Client: Here is the target, a bacterial four helix bundle protein: MDFRDLDVWNLSMDLVEDVYKVTKALPKSEMFGLIDQMRRASISIPSNIAEGNGRQHSREYINFLYIALGSLLELITQTELARRLDYISSEQSLLITEKCTTINKMLRALIRAIKKDRVR

And here is the starting design, an 89-residue minibinder: MDKRDREILATVLKAAKKVFVDGDDDDSFDDDDDIDDIYNVLYFALRRFFGDEEAEFEAREFERKVRENARNGKSPREIFEALIREVLR

Backbone model:
């Protein structure tokens, strides 16, 4: 199955676009701090979904999905930090967190499905 | 751990609560598999804010506490809320 056919991969690509838009609001002094960190975390999500999808073994696939979820947590944390520092508005934060919530549900459902095939 | 590190840790744990508790209709952990997911995901998140050794230590300590509280019948929400308060104390 091609990872480009996965709804979660496509939605995570949209999330990357949103993060790039939102991080334009951060001050230039954060170019190598929060801006860079948020953008890297967002890119890591679809990257690890794609990498895991190409693996033959379920354990490897799940491990890449754990990394993607870890990057999702990282991004949520960084978005909250940016909001607390008044770098972004609550509306901008919501733009990111709405997609994060949907991606989270999809990734967790995918992990559960893979575990059902693996355990038995 | 200083105050700033505790605040970062608590923020990561609040994000983990959104991932594992707030986004799920289930009020109980589905056994060891759910808790293994928490350790793994938390480790990968924490290593972005702390060194590998500290991230592993905090993820394992959180996992251990989650297992203890789950054995005592506490819900995932009760556990995360209590442990986050503990970090901020």
């Amino acid at each position: 199955m091609d990872f480009r056919d996965l709804d979660v991969w496509n939605l995570s690509m949209d999330l990357v676009e949103d993060v790039y838009k939102v991080t334009k609001a951060l001050p230039k002094s954060e170019m190598f701090g929060l801006i860079d960190q948020m953008r890297r975390a967002s890119i890591s999500i679809p990257s690890n979904i794609a990498e895991g999808n190409g693996r033959q073994h379920s354990r490897e696939y799940i491990n890449f999905l754990y990394i993607a979820l870890g990057s999702l947590l990282e991004l949520i944390t960084q978005t909250e930090l940016a909001r607390r520092l008044d770098y972004i508005s609550s509306e901008q934060s919501l733009l990111i967190t709405e997609k994060c919530t949907t991606i989270n549900k999809m990734l967790r459902a995918l992990i559960r499905a893979i575990k059902k095939d693996r355990v038995r | 751990m200083d105050k700033r590190d505790r605040e970062i840790l608590a923020t990561v744990l609040k994000a983990a609560k959104k991932v594992f508790v707030d986004g799920d209709d289930d009020d109980s952990f589905d056994d060891d598999d759910d808790i293994d997911d928490i350790y793994n995901v938390l480790y990968f998140a924490l290593r972005r804010f702390f060194g590998d050794e500290e991230a592993e230590f905090e993820a394992r300590e959180f996992e251990r506490k989650v297992r203890e509280n789950a054995r005592n019948g506490k819900s995932p929400r009760e556990i995360f809320e209590a442990l986050i308060r503990e970090v901020l104390r």

Where do they meet?

Consultant: On the target's helices. The binder's first helix lies against target Leu73, Ile76 and Thr77, and its second covers target Tyr66, Ile67, Leu69, Gly70 and Leu73. Target Glu74, Arg108 and Lys115 form salt bridges with the binder. All structures and outcomes here are computed, not measured.

Client: Would changing binder phenylalanine 44 to serine improve our hit?

Consultant: No, a predicted setback. Phe44, on the second helix, rests against target Tyr66 and Ile67. Serine only grazes them, so the substitution probably gives up useful hydrophobic contact.

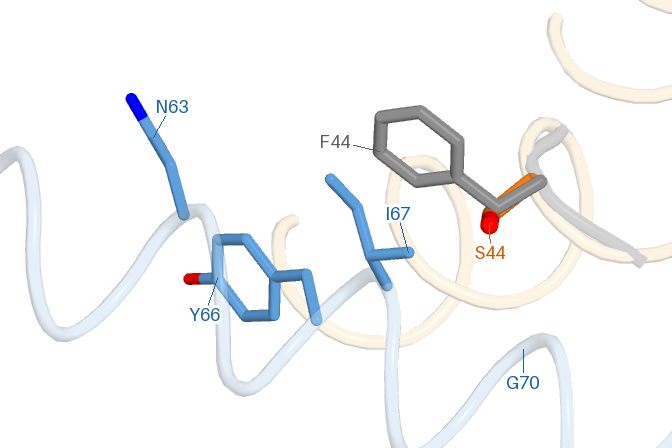
Phenylalanine 44 to serine near target Tyr66 and Ile67, with the old side chain gray, the new one orange and target residues blue. In every panel, a dashed line is a polar contact in that particular model; the discussion ignores those that don't recur across predictions.

Client: Tell me whether binder alanine 45 to asparagine gains or loses affinity.

Consultant: It loses a great deal of predicted affinity. Ala45, on the second helix, sits against target Gly70 and Leu73, and the variant cannot be placed reliably. Glycine lets a neighboring helix come close, likely leaving little room for a larger, polar group.

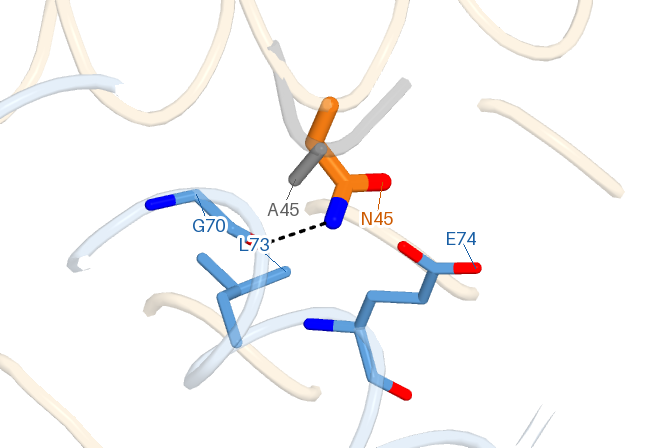
Alanine 45 to asparagine near target Gly70, Leu73 and Glu74.

Client: What is your verdict on binder phenylalanine 44 to tyrosine, arginine 48 to glycine and phenylalanine 49 to leucine: help, hindrance or neither?

Consultant: Neither, really, as modelled. Along the second helix, tyrosine keeps the contacts with target Tyr66 and Ile67, and leucine those with target Glu74, Thr77 and Gln78. Glycine forfeits the salt bridge to Glu74, which either matters little or is compensated. The starting design remains the running best.

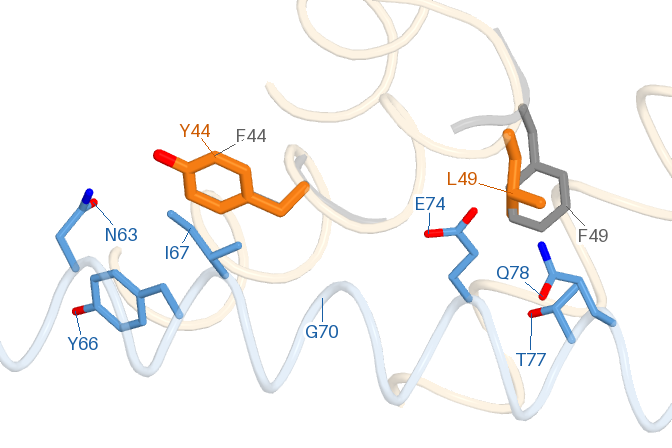
Phenylalanine 44 to tyrosine and phenylalanine 49 to leucine near target Tyr66, Ile67, Glu74 and Thr77.

Client: Would binder alanine 16 to isoleucine, asparagine 40 to tyrosine and valine 41 to leucine improve on it?

Consultant: No, a large predicted setback. Beforehand, first-helix Ala16 skims target Leu73, while on the second helix Asn40 meets target Tyr66 and Val41 meets Tyr66, Leu69 and Leu73. With all three enlarged, no dependable complex emerges. Crowding is plausible, but no single substitution can be blamed.

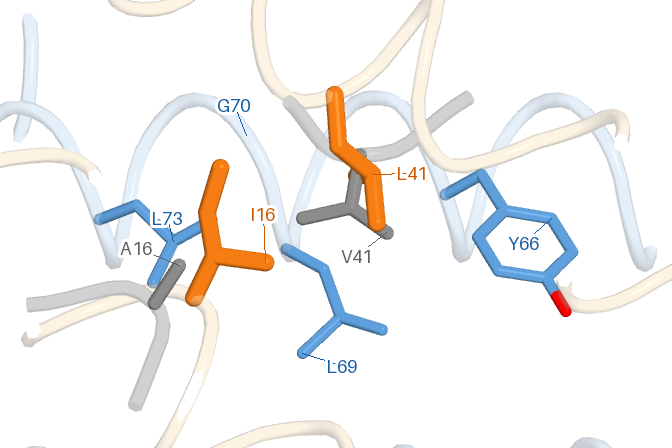
Valine 41 to leucine and alanine 16 to isoleucine near target Tyr66, Leu69 and Leu73.

Client: Does the binder gain or lose affinity with valine 41 to tryptophan, phenylalanine 44 to isoleucine and alanine 45 to tyrosine?

Consultant: It is predicted to lose heavily. The original residues cover the target from Tyr66 to Leu73, and the variant's placement is uncertain. Large rings at 41 and 45 may hold the helices apart.

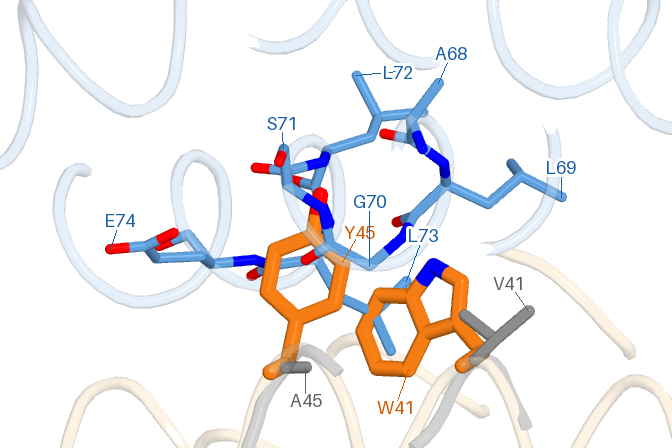
Valine 41 to tryptophan and alanine 45 to tyrosine, overlaid on the earlier design's pose, near target Leu69, Gly70 and Leu73.

Client: Is binder aspartate 37 to glutamate a help, a hindrance or neither?

Consultant: A predicted hindrance. Asp37, on the second helix, touches and hydrogen-bonds to target Tyr66 and pairs with target Lys115. Glutamate keeps the tyrosine contacts but loses the salt bridge, perhaps because its extra length misplaces the charge.

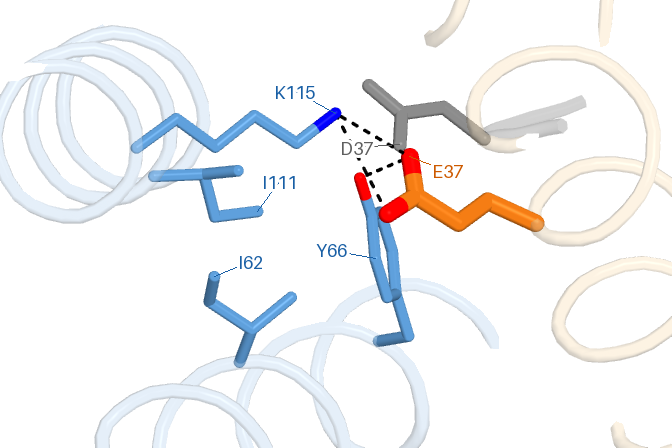
Aspartate 37 to glutamate near target Tyr66 and Lys115.

Client: Would swapping the running best for the valine 41 to alanine variant improve our hit?

Consultant: Yes, a large predicted improvement. Alanine gives up target Tyr66 but keeps Leu69 and Leu73. Binder Ala16 now meets Leu73, binder Lys18 reaches target Thr97, and binder Gly23 makes a backbone hydrogen bond to target Lys105. Binder Val19 leaves Leu73, and binder Asp37 loses its salt bridge to target Lys115. The smaller side chain seemingly lets the whole binder settle into a better fit. This becomes the running best.

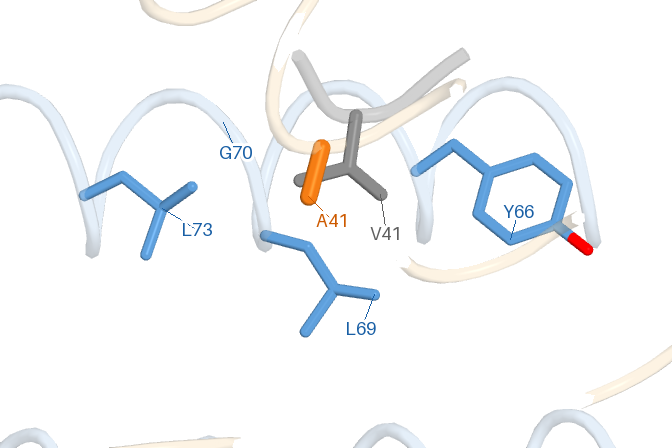
Valine 41 to alanine near target Tyr66, Leu69 and Leu73.

Client: Tell me whether binder leucine 42 to lysine gains or loses affinity.

Consultant: Predicted affinity falls sharply. Leu42, on the second helix, only brushes target Leu73, yet the lysine variant has no trustworthy placement. That light contact hardly explains it; the charge may disturb the binder's own packing.

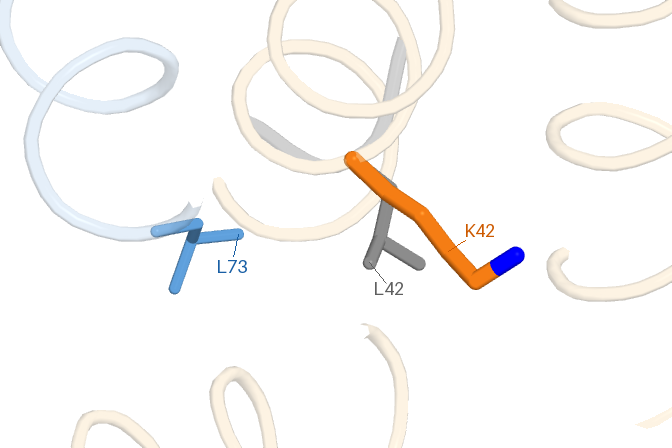
Leucine 42 to lysine near target Leu73.

Client: Your verdict on binder glycine 23 to serine?

Consultant: Neither help nor hindrance is predicted. This loop residue bonds to target Lys105 through the backbone, which serine does too. Binder Asp33 adds a backbone hydrogen bond to target Arg112 without evident benefit, so Gly23 stays.

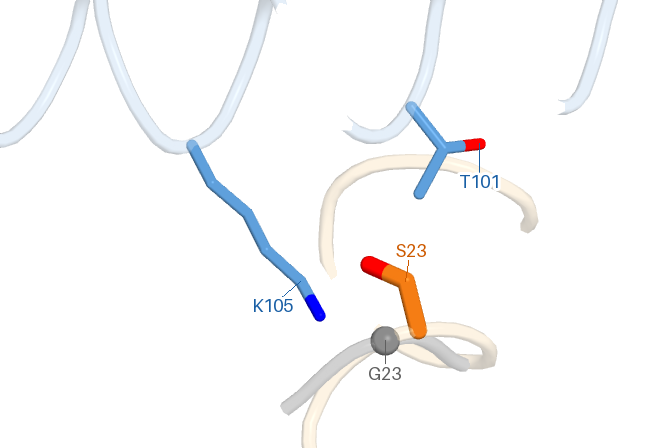
Glycine 23 to serine near target Thr101 and Lys105.

Client: Would binder valine 12 to proline, asparagine 40 to tryptophan and phenylalanine 44 to histidine improve our hit?

Consultant: No, a major computed setback. Tryptophan retains target Tyr66, and histidine both Tyr66 and Ile67. But position 12 leaves target Thr77 and merely skims Leu73, while binder Phe49 loses target Glu74 and Thr77. Proline may distort the first helix, though this round does not isolate it.

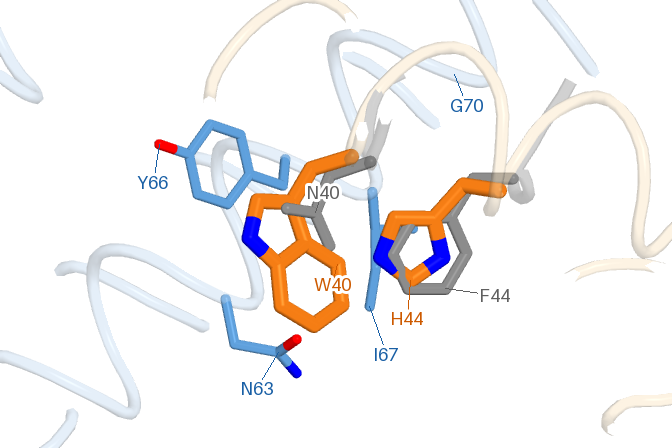
Phenylalanine 44 to histidine and asparagine 40 to tryptophan near target Tyr66 and Ile67.

Client: Does the binder gain or lose affinity with valine 12 to alanine, alanine 15 to arginine and aspartate 24 to glutamate?

Consultant: It loses much of its modelled affinity. On the first helix, Val12 meets target Thr77 and Ala15 nestles against target Leu73 and Ile76; the loop's Asp24 grazes target Arg108. The variant finds no convincing arrangement. A long, charged arginine facing hydrophobic residues is one possible cause.

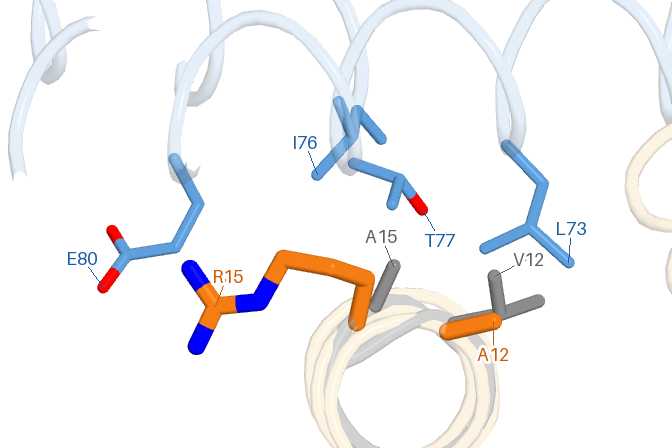
Alanine 15 to arginine and valine 12 to alanine near target Leu73, Ile76 and Thr77.

Client: Is binder alanine 41 to lysine a help, a hindrance or neither?

Consultant: A severe hindrance, by prediction. Alanine fits against target Leu69 and Leu73, whereas lysine leaves the complex unresolved. Both length and charge probably suit this tight, nonpolar spot poorly.

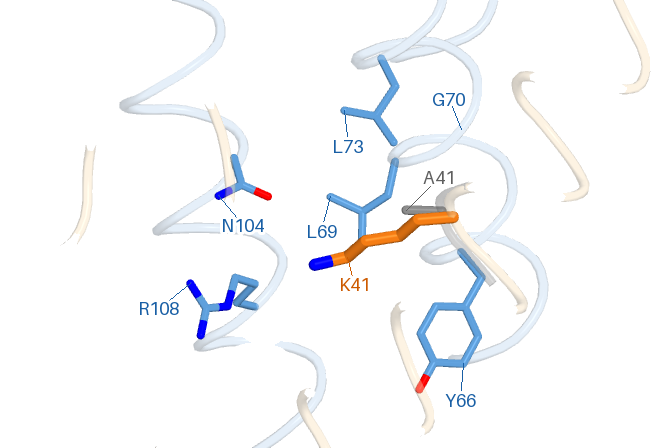
Alanine 41 to lysine near target Tyr66, Leu69 and Leu73.

Client: With Ala41 in the binder, would aspartate 37 to glutamate improve our hit?

Consultant: No, it's a lateral change in the predictions. Asp37 now pairs with target Arg108 and Arg112. Glutamate keeps both bridges and leans on Arg108, but loses target Tyr66, and binder Asp33 slips off Arg112. Keeping the bridges may explain why the earlier penalty disappears. Asp37 stays.

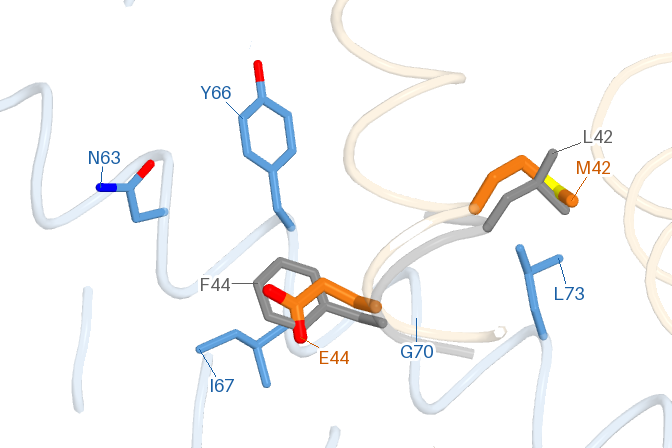
Continuing at binder position 44 and its neighbor, this view shows phenylalanine 44 to glutamate and leucine 42 to methionine near target Tyr66, Ile67 and Leu73.

Client: Tell me whether binder phenylalanine 20 to leucine, leucine 42 to methionine and phenylalanine 44 to glutamate gain or lose affinity. This round comes just before that second try at aspartate 37, from the same running best.

Consultant: They lose a great deal, as computed. First-helix position 20 still meets target Arg108, and 42 still brushes target Leu73, but Glu44 keeps only target Ile67, dropping Tyr66. Binder Ala15 loses Leu73 and binder Asp33 loses target Arg112 and Lys115, while binder Val19 gains target Ile76 and binder Asp37 pairs with Lys115. Losing the ring at 44 plausibly contributes, as with serine.

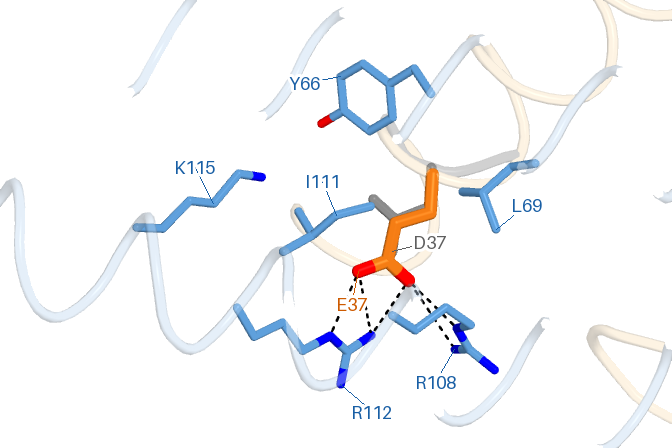
Aspartate 37 to glutamate near target Tyr66, Arg108 and Arg112.

Client: Your verdict on binder phenylalanine 44 to tyrosine alone?

Consultant: Neither help nor hindrance, as modelled. The ring stays against target Tyr66 and Ile67 and adds a hydrogen bond to target Asn63, while binder Gly23 loses its bond to target Lys105. The two may offset each other, and the running best is unchanged.

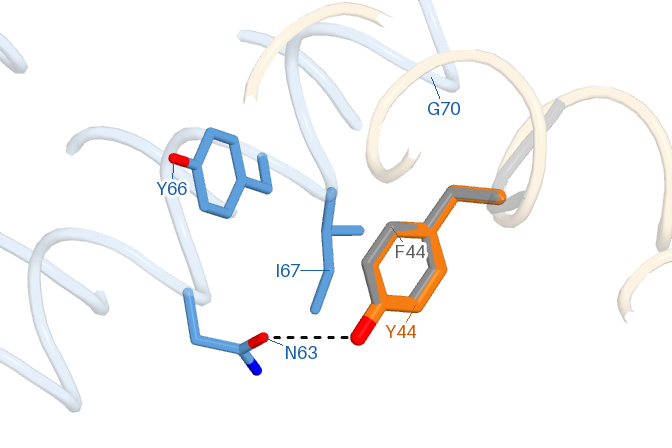
Phenylalanine 44 to tyrosine near target Asn63, Tyr66 and Ile67.

Client: Would binder aspartate 27 to phenylalanine, isoleucine 35 to leucine and phenylalanine 44 to tyrosine improve our hit?

Consultant: Yes, a predicted improvement, and all three carry forward. Loop position 27, previously without lasting contact, now rests on target Arg108, and aromatic rings often suit arginine. Second-helix position 35 makes no steady contact either way, and Tyr44 again bonds to target Asn63. Binder Asp33 gains a backbone hydrogen bond to target Arg112, while binder Ala15 loses target Leu73 and binder Asp37 loses target Tyr66. Tyrosine alone is neutral, so the other substitutions likely matter, but their shares are unknown.

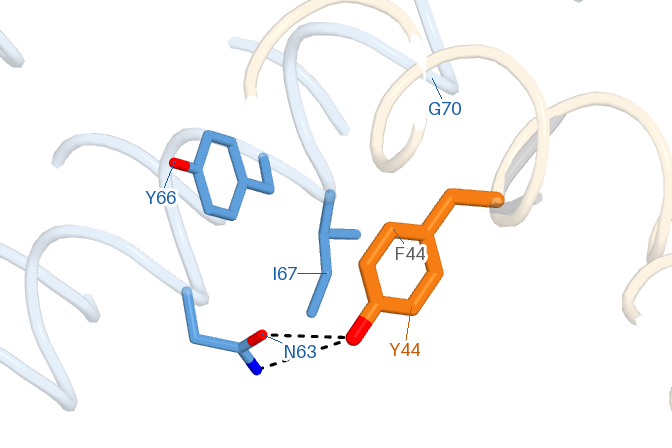
Phenylalanine 44 to tyrosine near target Asn63, Tyr66, Ile67 and Gly70.

Client: Which design is best overall?

Consultant: The one carrying Phe27, Leu35, Ala41 and Tyr44: MDKRDREILATVLKAAKKVFVDGDDDFSFDDDDDLDDIYNALYYALRRFFGDEEAEFEAREFERKVRENARNGKSPREIFEALIREVLR

It is predicted to bind far better than the start, with a confidently modelled interface.

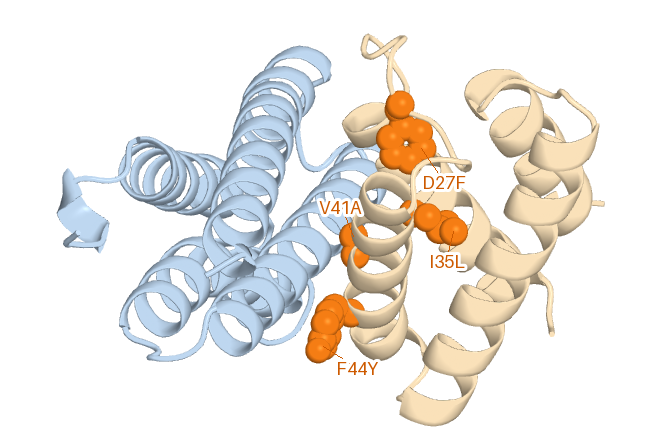
The final complex, target pale blue and binder pale orange, with side chains that differ from the start as orange spheres.

Client: What does this target want from a binder?

Consultant: The predictions favor small, nonpolar side chains against target Leu69, Gly70, Leu73 and Ile76: alanine at binder 41 and 45, and probably at 15 and 16. They favor phenylalanine or tyrosine at binder 44, over target Tyr66 and Ile67, and leucine over lysine at 42. In the best model, binder Val12 and Phe49 cover target Thr77, binder Phe20 and Phe27 meet target Arg108, and binder aspartates 24, 33, 34, 36 and 37 complement target Arg108, Arg112 and Lys115.

They disfavor bulk or polarity at binder 41 and 45, and losing the ring at 44. Proline at 12 and arginine at 15 also look risky, though both appear only alongside other substitutions.